# Nanobody substitutions at the interface with a DUF5753 protein

The target was a DUF5753 domain-containing protein from an unclassified Micromonospora.

Target sequence: MLREATMLRWYEHGWVPGLLQTEAYVRAVYACNDRISTEEAERRVVRRLEQQRVLDGENLSLLVATLDESVLRRPIGGPKVMREQVLHLANLAAEHPRVRLHVVPSSAGAYAGLDGPFIIARVTGGEEVVYLDNQLLGQVVARETDIAEVRDVWEAILGEALAPQQSIDKLMEVAETWI

Starting nanobody (numbered sequentially, not by an antibody scheme): QVQLQESGGGLVQAGGSLRLSCAASERTLFIERIGWFRQGPGKEREFAAAITLDDGSTYYADSVKGRFTISRDNDKNTVYLQMNSLKPDDTAVYYCAAELMNLFNRPTPDNFPNYWGQGTQVTVSS

Backbone model:
């Protein structure tokens, strides 16, 4: 259960992380999926918004998200949806005590995270679990040697990312480009 | 990898009861649902019951509703299927299955189990 996480480290290079999506962005994500019915798309929207309550729970102390700059520039749902979404990220980063965002700027070029998104979750007691994305099925990784490799990738990504305030400034800059 | 291990299958007379268990080998942190599927002789595998881990919501196929009860141990990675009023038509291999949360906008339909147990035989004699 995601509510058991005490800390989340979330890297994305394609989508805004699901816990940080606006309703309009969520709807746009599922509107482009012709493999599901309209009814199924609505259920996914509702479920995604329900999952976001983790941010309001007492167990989560910190969510750190690292976002490739291209996430902020992909026109999902059009300029209005993206402007709202990027401003929402900036507001979360500035105002939410348990959300920290880092943007990896395009100037970083090639870096370790480009192979795919992932989540590192910590639970009470300090144990960690990794969730990896793929096109068919997600994969949960619990073997310590594999988790250690993903932690190394996370550190490499952070080394390329902007500091928190610089990331807020970047988010505001990108939001202004969405007209 | 999440590994699922079923137990509790066996031979029972019609009208009897069995309780199946499904233990997950790893944390259920990213698991959306755990459920049971069954495959009778010469039949397609079919859904029987499922429980959503976050809120405990339960779902049943019409063929088992009122006779089967799915539950979980709140402090453990174990899900139970209590099967009452068993009929010969309930004879099947019962598979535990787990569905991961869709946190990454996967394009496949929801309710697609990511992990499957090896199955446990339930035989209901006349």

All structures and effects on binding were computed from predicted complexes, and none was measured.

## CDR3 near target R48 and Y131

With E32D+M101P+N102D, the binder's predicted hold on the target loosened. In CDR3, D102 added a salt bridge to target R48 and a hydrogen bond to target Y30, while P101 lost the methionine's packing on target M1 and L2. In CDR1, D32 kept the salt bridge to target R47. The lost packing may have outweighed the new polar contacts, and the starting design remained the current lead.

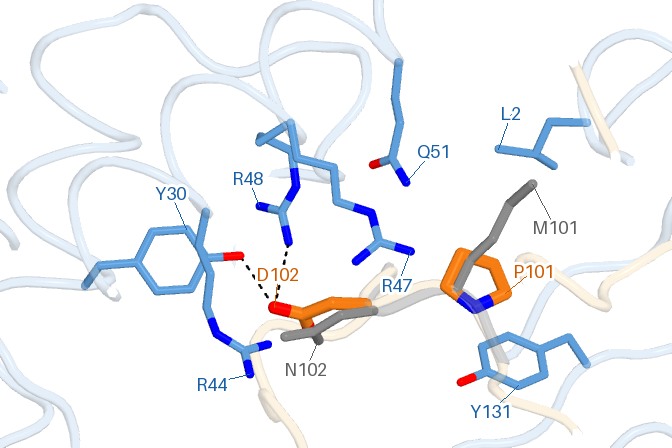
N102D and M101P near target L2, Y30, R48 and Y131, with old side chains gray, new ones orange and target residues blue. Throughout, dashed lines are the polar contacts of just the one model drawn; a bond that most other predictions lack is treated as absent in the text.

Set against the current lead, F104W+P107V+N114R was indistinguishable in predicted binding and was not kept. The larger W104 still lay on target P117, I119 and Y131, and gained a hydrogen bond to target E12. V107 lost a backbone hydrogen bond to target N33, and R114 traded packing on target L137 for a hydrogen bond to the G138 backbone. Gains and losses may have cancelled.

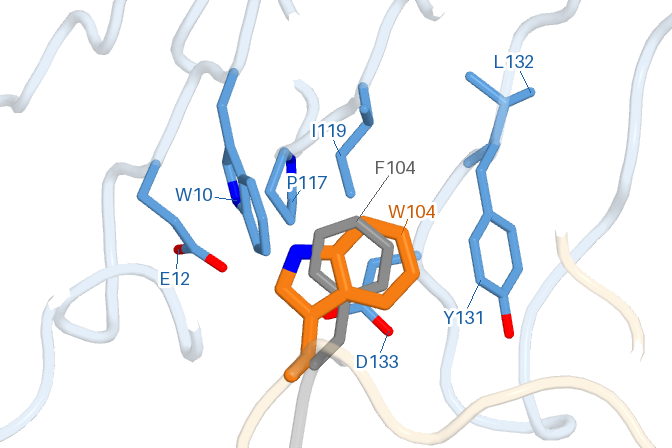
F104W beside target E12, P117, I119 and Y131.

## CDR1 and the target's strands

Compared with the current lead, the binder carrying F30E+L53E+P107S showed a large loss of predicted affinity. Binder F30 had sat on a hydrophobic patch formed by target L2, I119, A121, V129, Y131 and V140, of which glutamate reached only V140. E53 in CDR2 lost the packing on target M1, and S107 only grazed target N33. Placing a carboxylate on a nonpolar surface was a plausible cost, since nothing there would replace its bound water.

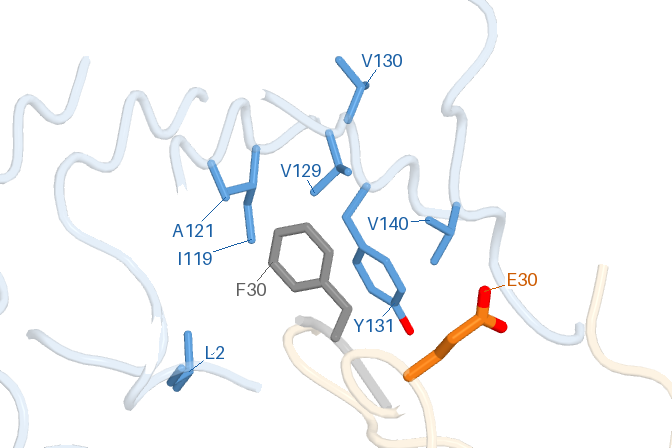
F30E facing target I119, A121, V129, Y131 and V140.

F30I+F104L+Y115L was likely a major setback for predicted binding. The model could not place this variant reliably, so its contacts could not be read. The binder had lost the F30 and F104 rings, which both packed on target I119 and Y131, and Y115, which hydrogen-bonded to the target V140 backbone. All the replacements were hydrophobic, suggesting that size and shape mattered too.

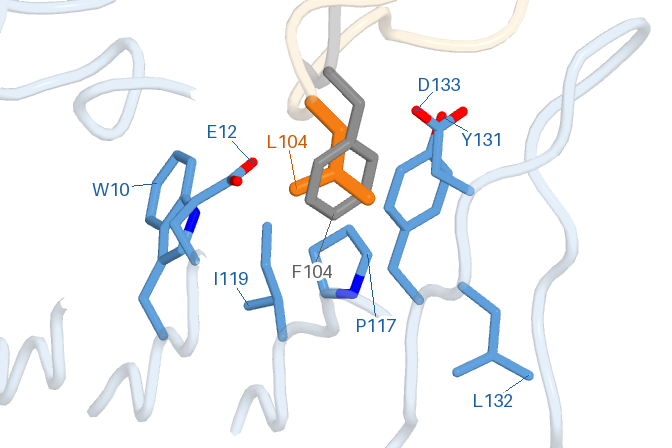
F104L with target P117, I119, Y131 and D133.

Against the target, F30Y+L53G+D54N was predicted to perform worse than the current lead. Y30 preserved most of the ring's packing and hydrogen-bonded to the target V129 backbone, though it no longer touched A121. In CDR2, G53 gave up the packing on target M1, and neutral N54 bonded to target R3 but lost the salt bridge to R47. The decline therefore could not be pinned on the tyrosine.

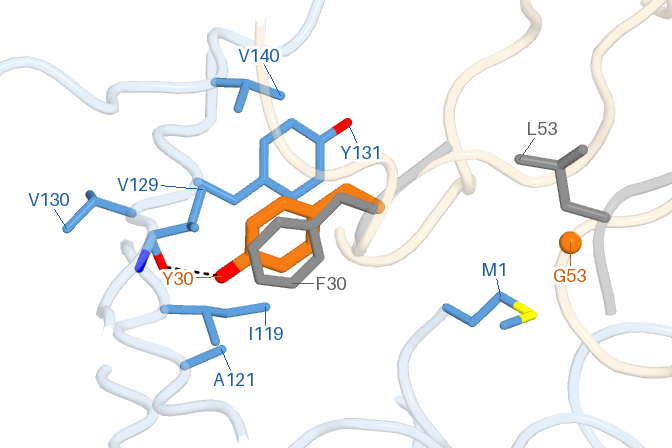
F30Y and L53G near target M1, I119, V129 and Y131.

## The target's N-terminus and the stretch around G138

With T28N+L100Y+F112I, the modelled grip on the target weakened. N28 in CDR1 lost the backbone hydrogen bond to target M1. In CDR3, Y100 covered the same target residues as leucine had (Y131, G138 and V140), and I112 fell away from target L137. Binder Y115 also lost its bond to the target V140 backbone. The added bulk at position 100 apparently did not repay these losses.

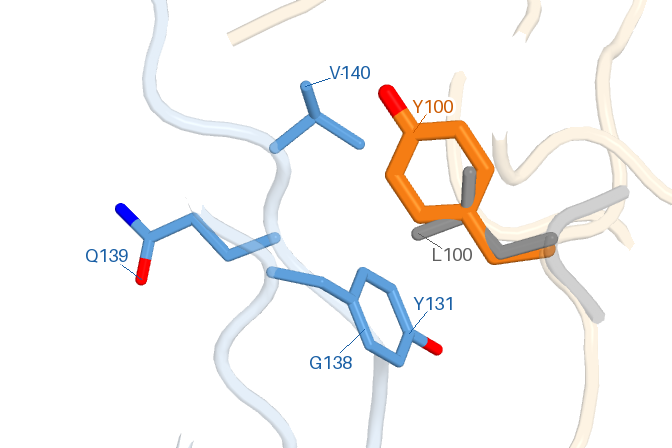
L100Y beside target Y131, G138 and V140.

When L29F+D55G+N105D was set against the current lead, its computed binding proved much the same, and it was set aside. F29 extended its packing to target M1 and A121 but lost the backbone hydrogen bonds to M1 and L2. D105 turned a hydrogen bond with target R48 into a salt bridge and bonded to target Q21 and Y30. Binder position 55 stayed peripheral. Side-chain gains may have offset the poorer backbone pairing.

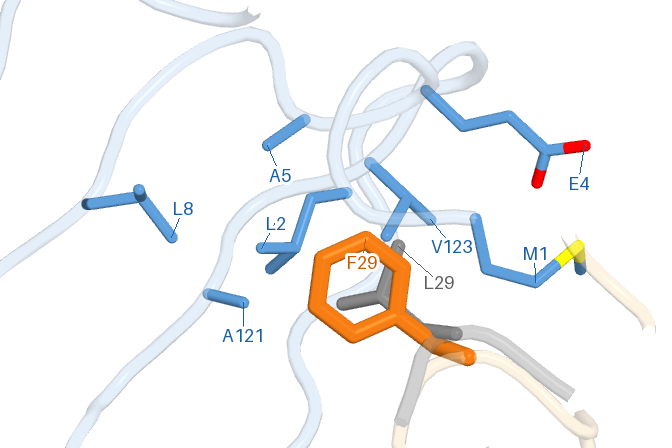
L29F among target M1, L2, A5, A121 and V123.

Relative to the current lead, D54S+L103F+T108I showed a steep drop in predicted affinity. S54 lost the salt bridge to target R47, and I108 lost both a backbone hydrogen bond to target R44 and packing on target L136. F103 retained leucine's contacts with target W10, I119 and Y131 and added L2. The contacts pointed more toward binder positions 54 and 108 than toward the new ring.

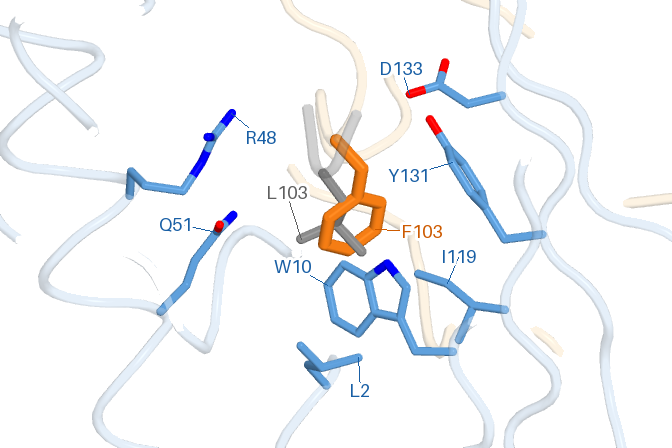
L103F beside target L2, W10, I119 and Y131.

T28F+L53F+L100A was likely a setback in the prediction. F28 kept the backbone bond to target M1 without adding any packing, and F53 merely brushed the methionine on which leucine had rested. The small A100 touched target G138 but no longer Y131 or V140. Neither new ring found a surface to cover, which probably left the trimming at position 100 uncompensated.

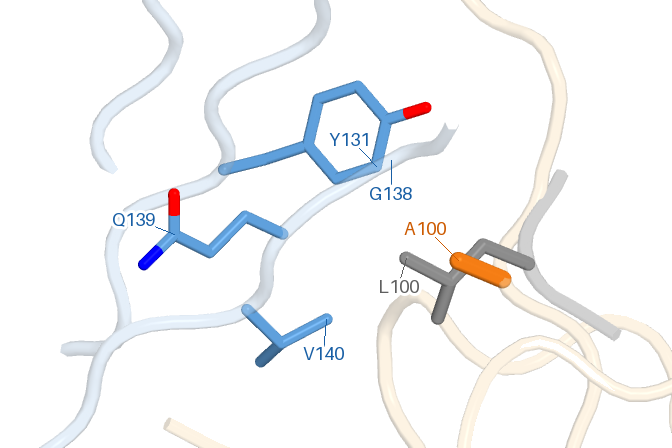
L100A near target Y131, G138 and V140.

In the model, L29V+E32D+N111G performed better against the target and became the current lead. Binder V29 kept the backbone bonds to target M1 and L2 and extended its packing to A121 and V129. Nearby, binder I31 gained a backbone bond to target M1, and binder T28 a hydrogen bond to target E4. D32 retained the salt bridge to target R47, while G111 made no lasting contact. The compact valine may have let CDR1 seat more closely, though no variant tested it alone.

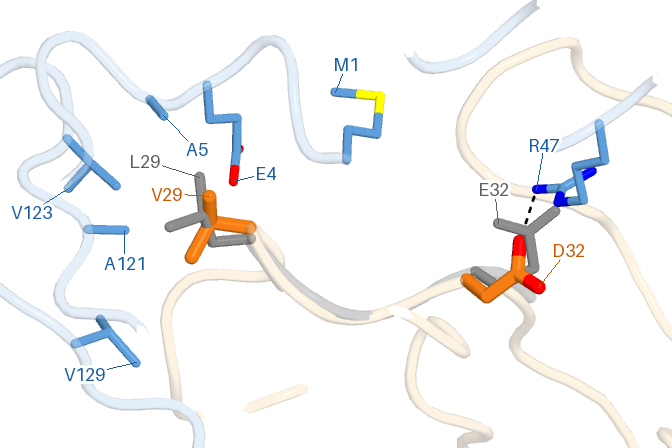
L29V and E32D with target M1, R47, A121, V123 and V129.

## The target's N33 loop and the central hydrophobic surface

With E26M+T52I+P107Y, the predicted hold tightened, and this variant became the current lead. Y107 kept proline's backbone bond to target N33, packed on N33 and R35, and hydrogen-bonded to D34. A ring tipped with a hydroxyl can offer such a polar loop both surface and a bonding partner. M26 made no stable contact but removed a negative charge near target E127, and I52 stayed marginal. Both the added contacts and the relieved repulsion could have helped.

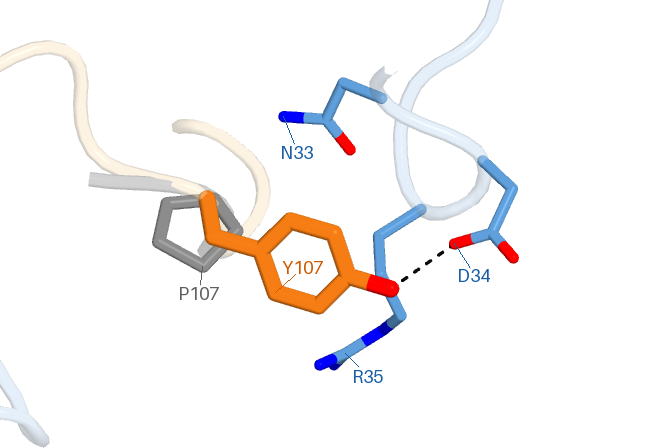
P107Y against target N33, D34 and R35.

Set against the current lead, F30N+M101V+N102M was far inferior in predicted binding. No dependable arrangement of the complex emerged. In the lead, F30 had covered the hydrophobic strands, M101 had packed on target L2 and Q51, and N102 had bonded through its backbone to target R48. A small polar residue at binder position 30 was a likely liability, in line with the other steps that removed this ring.

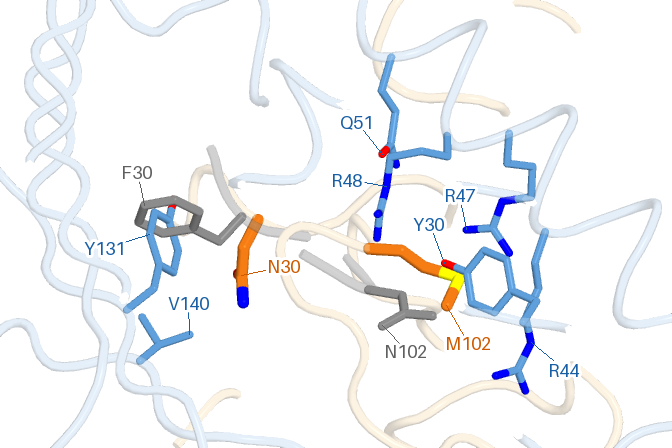
F30N and N102M with target R47, R48, Y131 and V140.

In comparison with the current lead, the binder carrying R27D+F104G+P109R lost predicted affinity. D27 gave up a salt bridge to target E127 and put a negative charge near target E4. G104 forfeited all the ring's packing on target P117, F118, I119, Y131 and D133. R109 shifted from target R35 and I36 to L136 and L137. Either the charge reversal or the vacated ring site could have accounted for the decline.

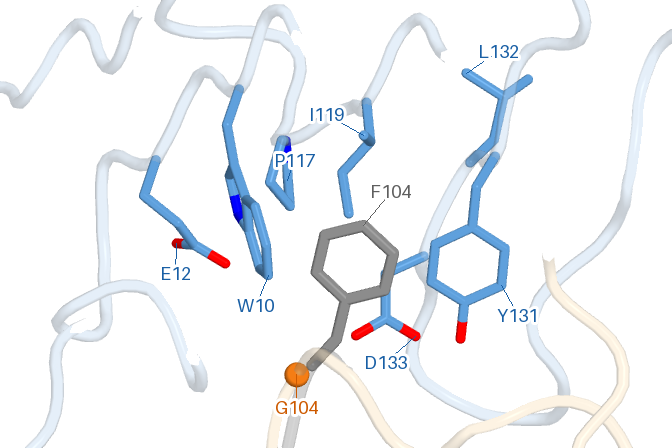
F104G near target P117, I119, Y131 and D133.

## CDR3 beside target W10 and R44

L103F+P109D+D110P was likely an improvement in predicted binding and was carried forward as the current lead. F103 packed on target L2, W10 and I119, though it lost leucine's contact with Y131. P110 removed a carboxylate near target E40, at the price of a salt bridge to R44, while D109 made a backbone hydrogen bond to that arginine. Relief of repulsion may have helped, but the contacts did not clearly explain the gain. Because L103F had also appeared in a much poorer variant, its own contribution remained uncertain.

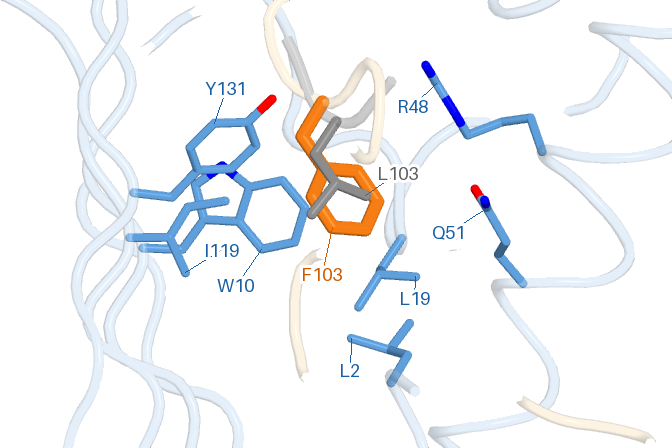
L103F among target L2, W10, I119 and Y131.

Against the target, D32Q+R33N+F104W was computed to perform far worse than the current lead. Q32 reduced the salt bridge with target R47 to a hydrogen bond and lost the bond to target Q51. N33 removed a binder positive charge near that arginine, evidently without rescuing the variant. W104 again reached target E12 but left P117, F118 and L132. Tryptophan had been tolerated in an earlier combination, so the loss of the acid at position 32 was a reasonable suspect, although the ring might also have fitted this lead less well.

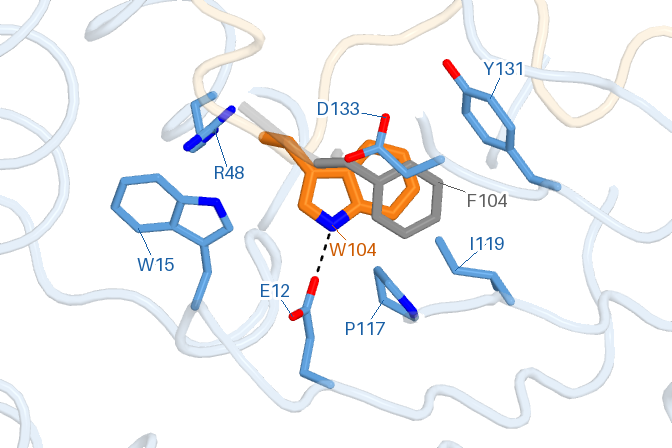
F104W beside target E12, W15, I119 and Y131.

With M26E+F103L+Y107P, the predicted hold loosened sharply, and the current lead stood. All three substitutions restored starting residues. E26 still packed on target V140 and A142 but brought negative charge back near E127. P107 kept only the backbone bond to target N33, losing tyrosine's contacts with D34 and R35, while L103 regained target Y131. The result supported M26, F103 and Y107 as a group without separating them.

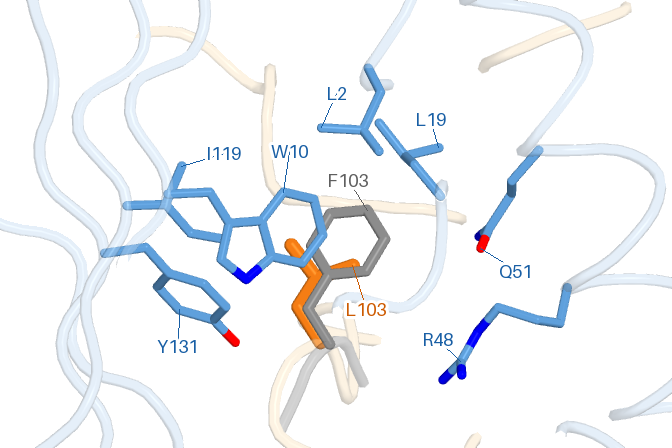
F103L near target L2, W10, I119 and Y131.

## The interface as a whole

The best design combined L29V+E32D+N111G, E26M+T52I+P107Y and L103F+P109D+D110P. Its predicted binding was far better than that of the starting nanobody, and its interface was modelled with confidence.

Final sequence: QVQLQESGGGLVQAGGSLRLSCAASMRTVFIDRIGWFRQGPGKEREFAAAIILDDGSTYYADSVKGRFTISRDNDKNTVYLQMNSLKPDDTAVYYCAAELMNFFNRYTDPGFPNYWGQGTQVTVSS

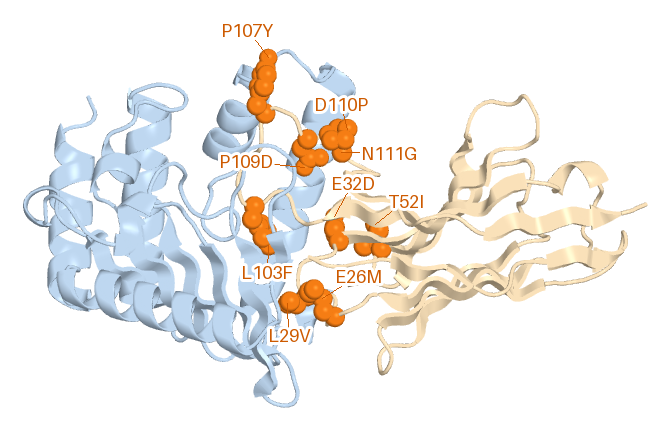
The final complex, with the target pale blue, the binder pale orange and side chains that differ from the start as orange spheres.

The predictions favored aromatic rings at binder positions 30 and 104, on the hydrophobic surface around target I119 and Y131, with F103 alongside on L2 and W10. They also favored a compact hydrophobic residue at binder position 29, L53 and M101 against the target's N-terminus, and CDR1 backbone pairing with target M1. Around this core, the preferred binder had acids at positions 32 and 54 facing target R47, R27 facing target E4 and E127, and Y107 on the target's N33–R35 loop.

Since substitutions always came in groups, each preference was an inference. On that basis, the predictions argued against removing the rings at binder positions 30 and 104, shrinking L100, neutralizing the partners of target R47, or placing acids at binder positions 26, 27 and 110, close to the target's own glutamates.